Reading a Binder Surface on Nucleotide Pyrophosphohydrolase

The surface that the binder covers on this target, a nucleotide pyrophosphohydrolase from Eubacteriales, is mostly helical. Greasy side chains (leucine, isoleucine, valine, methionine, phenylalanine) form its middle, while arginine, lysine, aspartate and glutamate are scattered among them and around the rim. A binder here has two jobs: to cover the grease and to answer the charges. Every structure and every binding outcome below comes from a prediction model, and none is a laboratory measurement.

The target chain reads: MNKNNLSIHDLMSLSKQLYELHKDTWEPMEPEHARDSILYMIEEVGEVISVIKKKSVDEMMNNEVVRSHLVEEFTDVLMYFTDALNRFKITPEEFSNAYVAKFEKNLDRDFTHDHKVFIEVN

The starting binder, a minibinder of 87 residues, reads: DEEDFFFNILERFLEILQKLIDAFVRAIRNAQNNGDDNGGLSEEEQEEFDELERELEELFRAFFVDDDDDEEELEEFRQRRRFFRSQ

Predicted structure:
């Protein structure tokens, strides 16, 4: 694991390790227990928005304390997201394949979708 | 079905994230272009983030059934300790 550049596999693995440390008290690693992780992920994005609304762009980019807090909130979003992926039994390969496929669809759709969306909206 | 519900939630969540990233990038560009406006978001930018907060709340509330106990259940959930909070 390169700790300065974590892959999706690394992130999901770290989330599993944290679960194993708390196995006796945390909900089982099963799909029916992914609900809380998704809810906490949603709330954590709310914390990111709260920072953006309360701080200036200069503070977020250049003030070390404010920037560290913002980064921490983004980190928490990913921790809950990867925990949810693990609970749904989604593998790093499965997620990566889906991500690339979606990205490629968005590249192709940008040409056709922009034309269709313009017609339907206007 | 329940699997369709979770995937629909995740898709809506990713859409909100995309809008958030776009709004944040625009706010950075606007601050850079204006030079001296380091005090906060413009009124229009503030409204963008307020709308994203509302969309997020709607997504969160989709997990709670609209019946007599929905608000109580929601408040109880929000009082619970999060796994990954450092503070």
């Amino acid at each position: 694991m390169n700790k300065n550049n974590l892959s999706i596999h690394d992130l999901m693995s770290l989330s599993k390790q944290l679960y194993e440390l708390h196995k006796d008290t945390w909900e089982p690693m099963e799909p029916e227990h992914a609900r809380d992780s998704i809810l906490y992920m949603i709330e954590e994005v709310g914390e990111v928005i709260s920072v953006i609304k309360k701080k200036s762009v200069d503070e977020m980019m250049n003030n070390e304390v404010v920037r560290s807090h913002l980064v921490e909130e983004f980190t928490d979003v990913l921790m809950y997201f990867t925990d949810a992926l693990n609970r749904f039994k989604i593998t790093p390969e499965e997620f990566s394949n889906a991500y690339v496929a979606k990205f490629e669809k968005n590249l192709d759709r940008d040409f056709t979708h922009d034309h269709k969306v313009f017609i339907e909206v206007n | 079905d329940e699997e369709d519900f979770f995937f629909n939630i995740l898709e809506r969540f990713l859409e909100i994230l995309q809008k958030l990233i776009d709004a944040f990038v625009r706010a950075i560009r606007n601050a850079q272009n204006n030079g001296d406006d380091n005090g906060g978001l413009s009124e229009e930018e503030q409204e963008e983030f307020d709308e994203l907060e509302r969309e997020l709340e709607e997504l969160f509330r989709a997990f709670f059934v609209d019946d007599d106990d929905d608000e109580e259940e929601l408040e109880e959930f929000r009082q619970r300790r999060r796994f990954f909070r450092s503070q």

In the starting model, two long binder helices do most of the covering. On helix 1, the binder's F13, L17, L20 and F24 run along the target's M41, V45, I49 and M60. On helix 2, the binder's E53 pairs with the target's K53, and F60 and F63 sit on the target's L39. The shorter C-terminal helices reach the target's D36, Y40 and E43. Each variant below is compared with the incumbent, the best design so far.

True or false: F7M, F13A and N38K together would cost the binder some of its predicted binding to the target.
Result: False; it is predicted to gain binding, by a large margin, and the variant becomes the incumbent. On helix 1, F7 has no steady contact, while M7 rests on the target's F88. F13 covers the target's M41, I42 and V45, and A13 only grazes the first two. In the loop after helix 1, N38 lightly touches the target's S56, whereas K38 forms a salt bridge with the target's D58. A positive lysine beside a negative aspartate probably helps, but the three substitutions arrive together and cannot be credited separately.

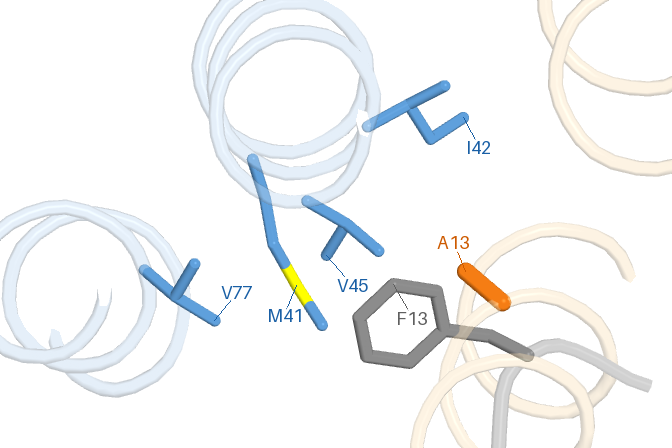
Close-up of F13A, with the old side chain in gray, the new one in orange and the target's M41, I42, V45 and V77 in blue. Each close-up shows one of several predicted models, with close polar atoms joined by dashes; the text counts only contacts that most of the models share.

Do L17F and R81F hurt the binder's predicted binding?
Result: No, they are predicted to help, and this variant becomes the incumbent. On helix 1, L17 packs against the target's V45; F17 keeps that contact and adds the target's F74 and V77. In the loop between helices 3 and 4, R81 only brushes the target's Y40, while F81 covers the target's L39, Y40 and E43. The likely reason is that larger aromatic side chains cover more greasy surface, though the pair is not separated here.

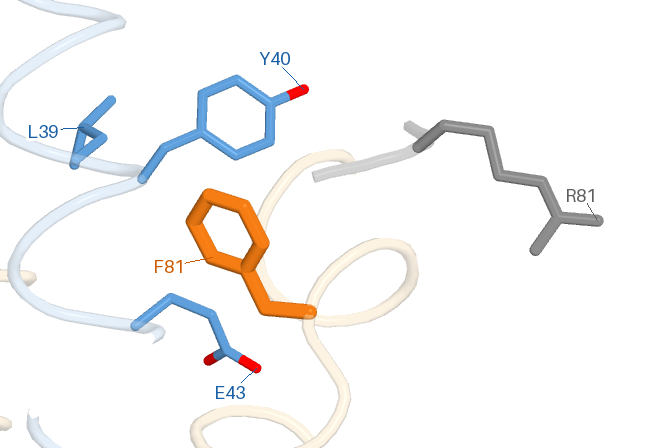
Close-up of R81F, with the target's L39, Y40 and E43.

True or false: F6S, F63A and F77I make the binder a weaker predicted binder of the target.
Result: True, it is predicted to become far weaker, so the incumbent stays. F6, near the start of helix 1, touches the target's E32, A34, R35 and F88; S6 keeps only F88. F63, at the end of helix 2, packs on the target's R35, I38 and L39, and A63 merely grazes two of them. F77, on helix 3, covers the target's R35 and L39, and I77 holds neither steadily. Three large aromatic side chains shrink at once, which probably uncovers this end of the site, but no single one can be blamed.

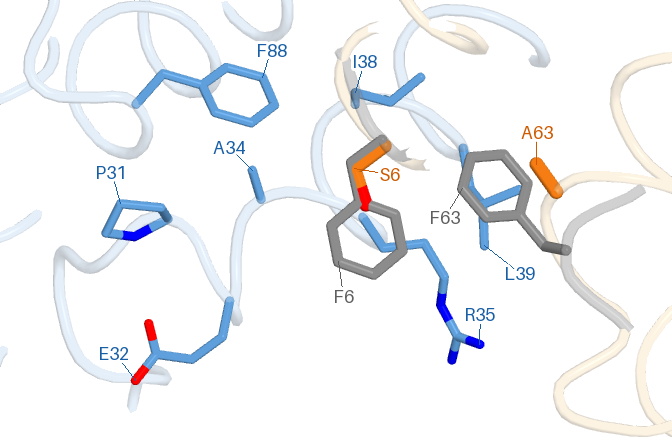
Close-up of F6S and F63A, with the target's P31, E32, A34, R35, I38, L39 and F88.

Classify the effect of E53D and E55Q on predicted interface affinity: enhancing, neutral, or detrimental?
Result: Detrimental, by prediction, and the incumbent stays. On helix 2, E53 packs on the target's I49 and K53 and forms a salt bridge with that lysine. D53 keeps the salt bridge and I49 but no longer packs along K53, perhaps because aspartate is shorter. Position 55 has no steady target contact with either side chain, so its share is unclear.

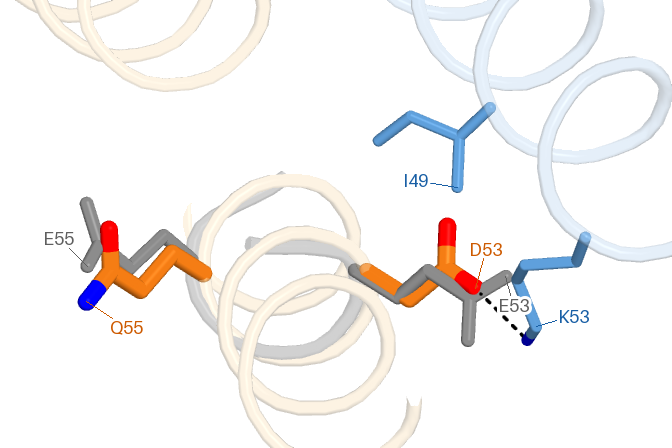
Close-up of E53D and E55Q, with the target's I49 and K53.

After D67E, E72A and Q87F, how well does this binder bind?
Result: Probably less well than before, so the incumbent stays. D67 lies in the loop before helix 3, E72 on helix 3 and Q87 at the C-terminal end. None has a steady target contact before or after the change. The contacts therefore don't explain the predicted loss.

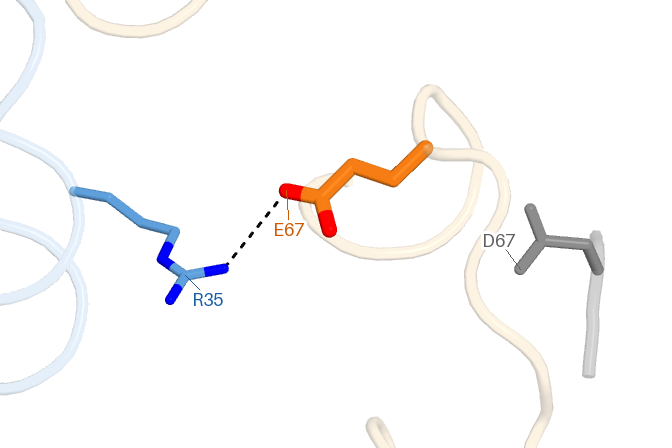
Close-up of D67E, with the target's R35.

True or false: F77I and S86P would cost the binder some of its predicted binding to the target.
Result: True, a large loss of binding is predicted, and the incumbent stays. F77 packs on the target's R35 and L39, while I77 just grazes R35. S86, on helix 4, has no steady target contact, and neither does P86. Losing the aromatic ring's cover over R35 and L39 is a plausible cause, but a proline in a helix can also disturb the binder itself.

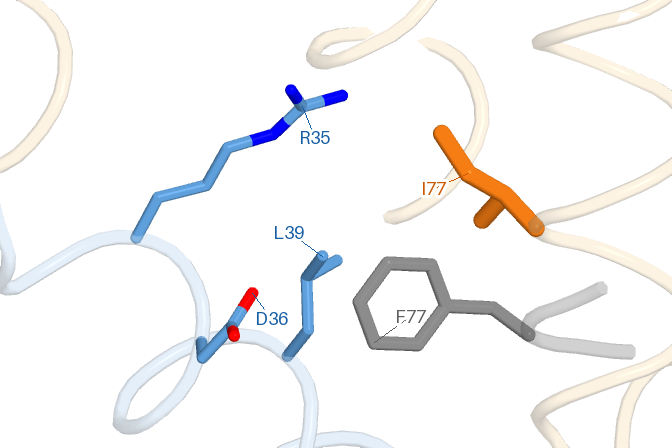
Close-up of F77I, with the target's R35, D36 and L39.

Do F77I and Q87F hurt the binder's predicted binding?
Result: Yes, they are predicted to hurt it badly, so the incumbent stays. I77 again loses its firm hold on the target's R35 and L39, while position 87 stays clear of the target with either residue. The same loss beside a different partner makes F77I the likelier culprit, though it is never tried alone.

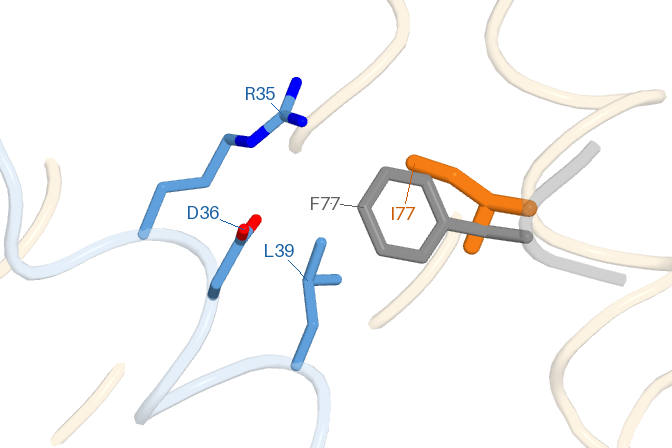
Close-up of F77I, here combined with Q87F, with the target's R35, D36 and L39.

True or false: D22K and F64H make the binder a weaker predicted binder of the target.
Result: True, it is predicted to become much weaker, and the incumbent stays. D22, on helix 1, lightly touches the target's H115 and V117, and K22 has no steady contact. F64, just past helix 2, packs on the target's L39; H64 gives that up for a hydrogen bond to the target's R35. Histidine is more polar than phenylalanine, so it probably suits the greasy L39 less well, but the part played by D22K remains open.

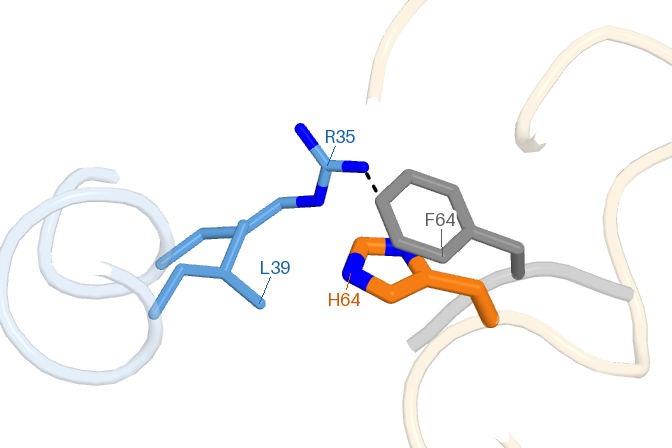
Close-up of F64H, with the target's R35 and L39.

Classify the effect of E53D, R85K and Q87F on predicted interface affinity: enhancing, neutral, or detrimental?
Result: Detrimental, by prediction, and the incumbent stays. D53 once more keeps the salt bridge with the target's K53 but loses the packing along it. On helix 4, R85 has no steady contact, while K85 gains salt bridges with the target's E44, E73 and D76. F87, like Q87, touches nothing steadily. The new charge pairs evidently don't make up for whatever is lost, and the contacts don't settle which substitution matters most.

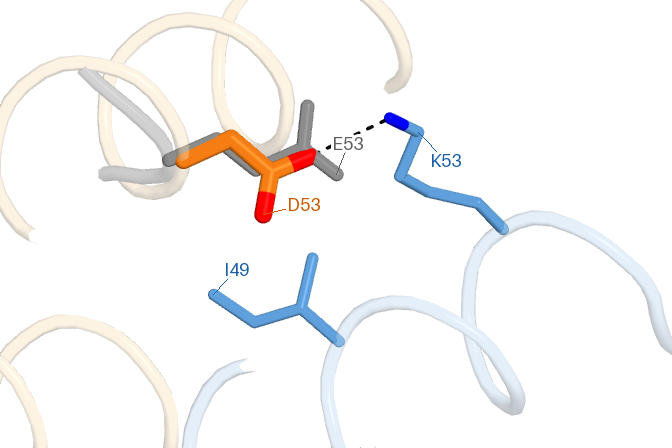
Close-up of E53D, here combined with R85K and Q87F, with the target's I49 and K53.

After F6D, D37P and F81Y, how well does this binder bind?
Result: Probably far less well than before, so the incumbent stays. D6 only grazes the target's R35, I38 and F88, where F6 packs firmly. D37, in the loop after helix 1, shares backbone hydrogen bonds with the target's V57 and D58; P37 loses them. Y81 keeps all of F81's contacts with the target's L39, Y40 and E43. A small charged side chain probably suits F88 poorly, but the loss at position 37 may matter as much.

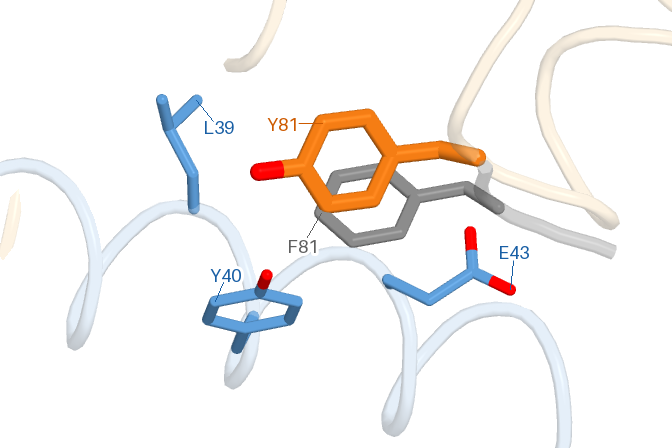
Close-up of F81Y, with the target's L39, Y40 and E43.

True or false: Q46R, R82N and F84N would cost the binder some of its predicted binding to the target.
Result: True, a large loss of binding is predicted, and the incumbent stays. On helix 2, R46 gains a hydrogen bond to the backbone of the target's K53. On helix 4, R82 has a salt bridge with the target's E47 and F84 packs on the target's I42 and E43, and the backbones of both bond to E43. N82 and N84 hold none of this. Uncharged asparagine cannot replace arginine's charge pairing, which probably contributes.

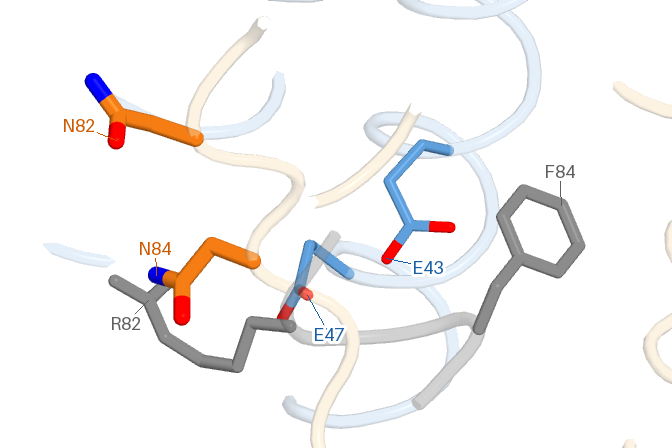
Close-up of R82N and F84N, with the target's E43 and E47.

Do F6K, A31W and F60V hurt the binder's predicted binding?
Result: Yes, they are predicted to hurt it severely, so the incumbent stays. In the incumbent, F6 packs on the target's E32, A34, R35 and F88, A31 on helix 1 rests on the target's V57, and F60 on helix 2 covers the target's L39. The model finds no placement for this variant that it trusts, so there are no new contacts to read. Tryptophan is much bulkier than alanine and may crowd V57, but the cause cannot be isolated.

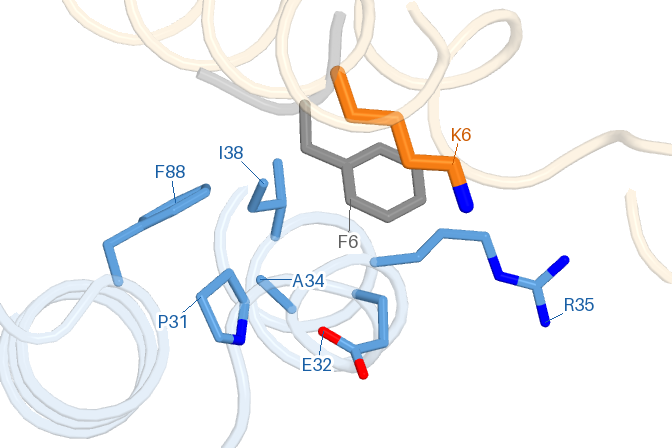
Close-up of F6K, with the target's P31, E32, A34, R35, I38 and F88.

True or false: G39Y and F81H make the binder a weaker predicted binder of the target.
Result: True, it is predicted to become far weaker, and the incumbent stays. In the loop after helix 1, Y39 grazes the target's S56 and V57 just as G39 does. H81 keeps only a faint touch on the target's Y40, losing L39 and E43. Histidine is smaller and more polar than phenylalanine, which probably explains the lost cover, although G39Y may also contribute.

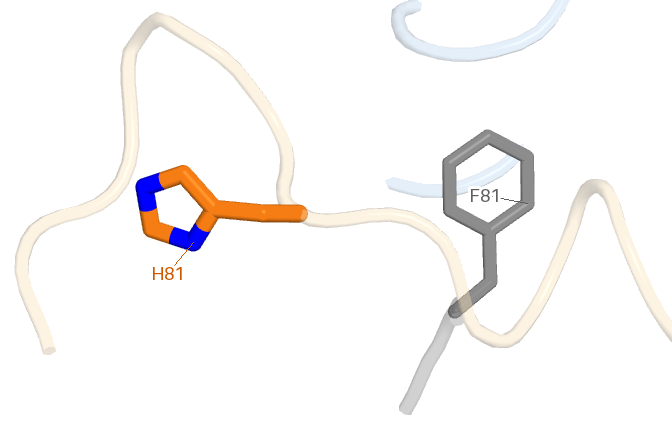
Close-up of F81H, with no target residue close enough to be drawn.

Classify the effect of Q18I, D37F and E53K on predicted interface affinity: enhancing, neutral, or detrimental?
Result: Detrimental, by prediction and strongly so; the incumbent stays. Q18, on helix 1, packs on the target's F118, D37 holds the backbone of the target's V57 and D58, and E53 pairs with the target's K53. The variant's position on the target is too uncertain to give new contacts. E53K sets one positive charge toward another, a likely problem, but its partners may share the blame.

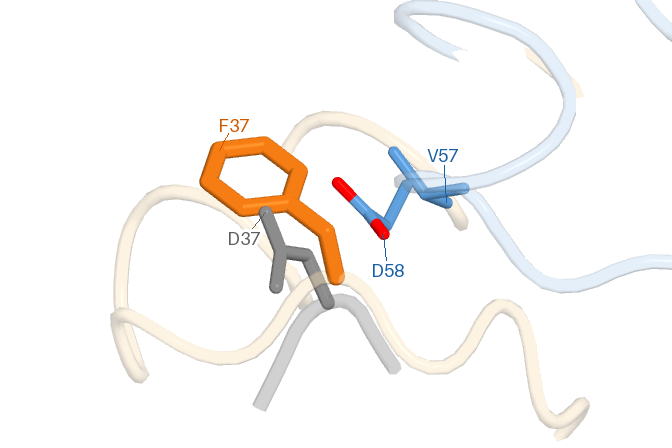
Close-up of D37F, with the target's V57 and D58.

After D37S, L59N and E73Q, how well does this binder bind?
Result: Probably far less well than before, so the incumbent stays. D37 has its backbone hydrogen bonds to the target's V57 and D58, L59 on helix 2 only brushes the target's I42, and E73 on helix 3 forms a salt bridge with the target's R35. Again the model reaches no dependable placement. Glutamine carries no charge to pair with R35, which may be part of the reason.

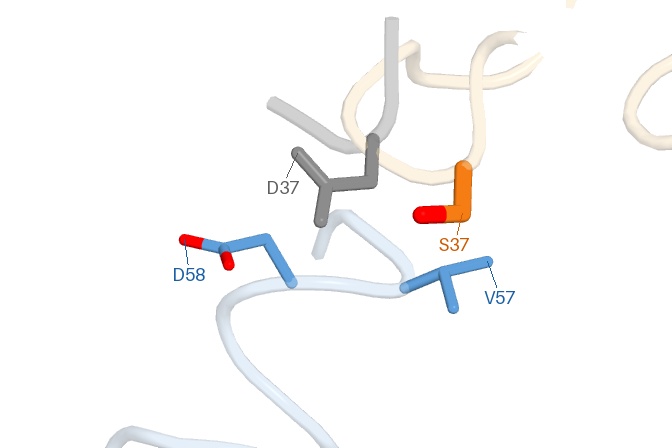
Close-up of D37S, with the target's V57 and D58.

True or false: L10M and F77V would cost the binder some of its predicted binding to the target.
Result: True, some loss of binding is predicted, and the incumbent stays. L10, on helix 1, packs on the target's I38, M41, F81 and F88; M10 keeps all but M41. V77 barely reaches the target's L39 and loses R35. Giving up the aromatic ring at position 77 probably hurts again. The drop is smaller than in the F77I variants, though valine is smaller than isoleucine, and the contacts don't explain that difference.

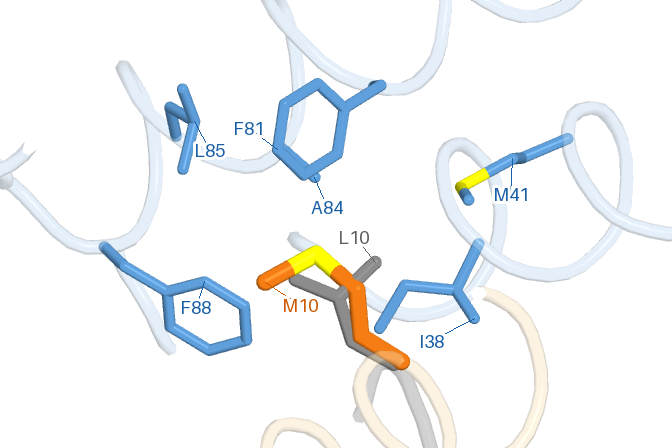
Close-up of L10M, with the target's I38, M41, F81, A84, L85 and F88.

The best design overall is the one carrying F7M, F13A, N38K, L17F and R81F, and it is predicted to bind far better than the start. Its sequence reads: DEEDFFMNILERALEIFQKLIDAFVRAIRNAQNNGDDKGGLSEEEQEEFDELERELEELFRAFFVDDDDDEEELEEFRQRFRFFRSQ

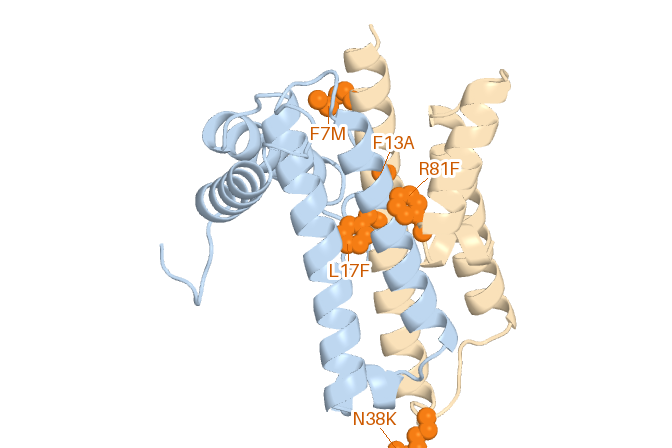
The whole final complex, with the target in pale blue, the binder in pale orange and the side chains that differ from the start as orange spheres.

What does this target want from a binder? The predictions favor large aromatic side chains over its greasy patches: F6 by the target's A34 and F88, F17 by V45, F74 and V77, and F77 and F81 around L39. Serine, aspartate and lysine at position 6 all appear in variants with large predicted losses, and isoleucine or valine at position 77 always accompanies a loss. At position 81, tyrosine keeps the contacts and histidine does not, though both variants fare badly alongside other changes.

The charges want matching partners. The predictions favor K38 facing the target's D58, E53 facing K53, E73 facing R35 and R82 facing E47. At position 53, even the shorter aspartate comes with a predicted loss, twice. D37 seems worth keeping for its backbone hold on V57 and D58, since proline, phenylalanine and serine there all fall in variants that do much worse. The things to avoid are small or polar replacements on the greasy patches, lost or reversed charges at the pairs, and the assumption that a new salt bridge will pay for lost packing. Most of these substitutions were tested in company, so each lesson is a well-supported suspicion, and testing them singly would sharpen it.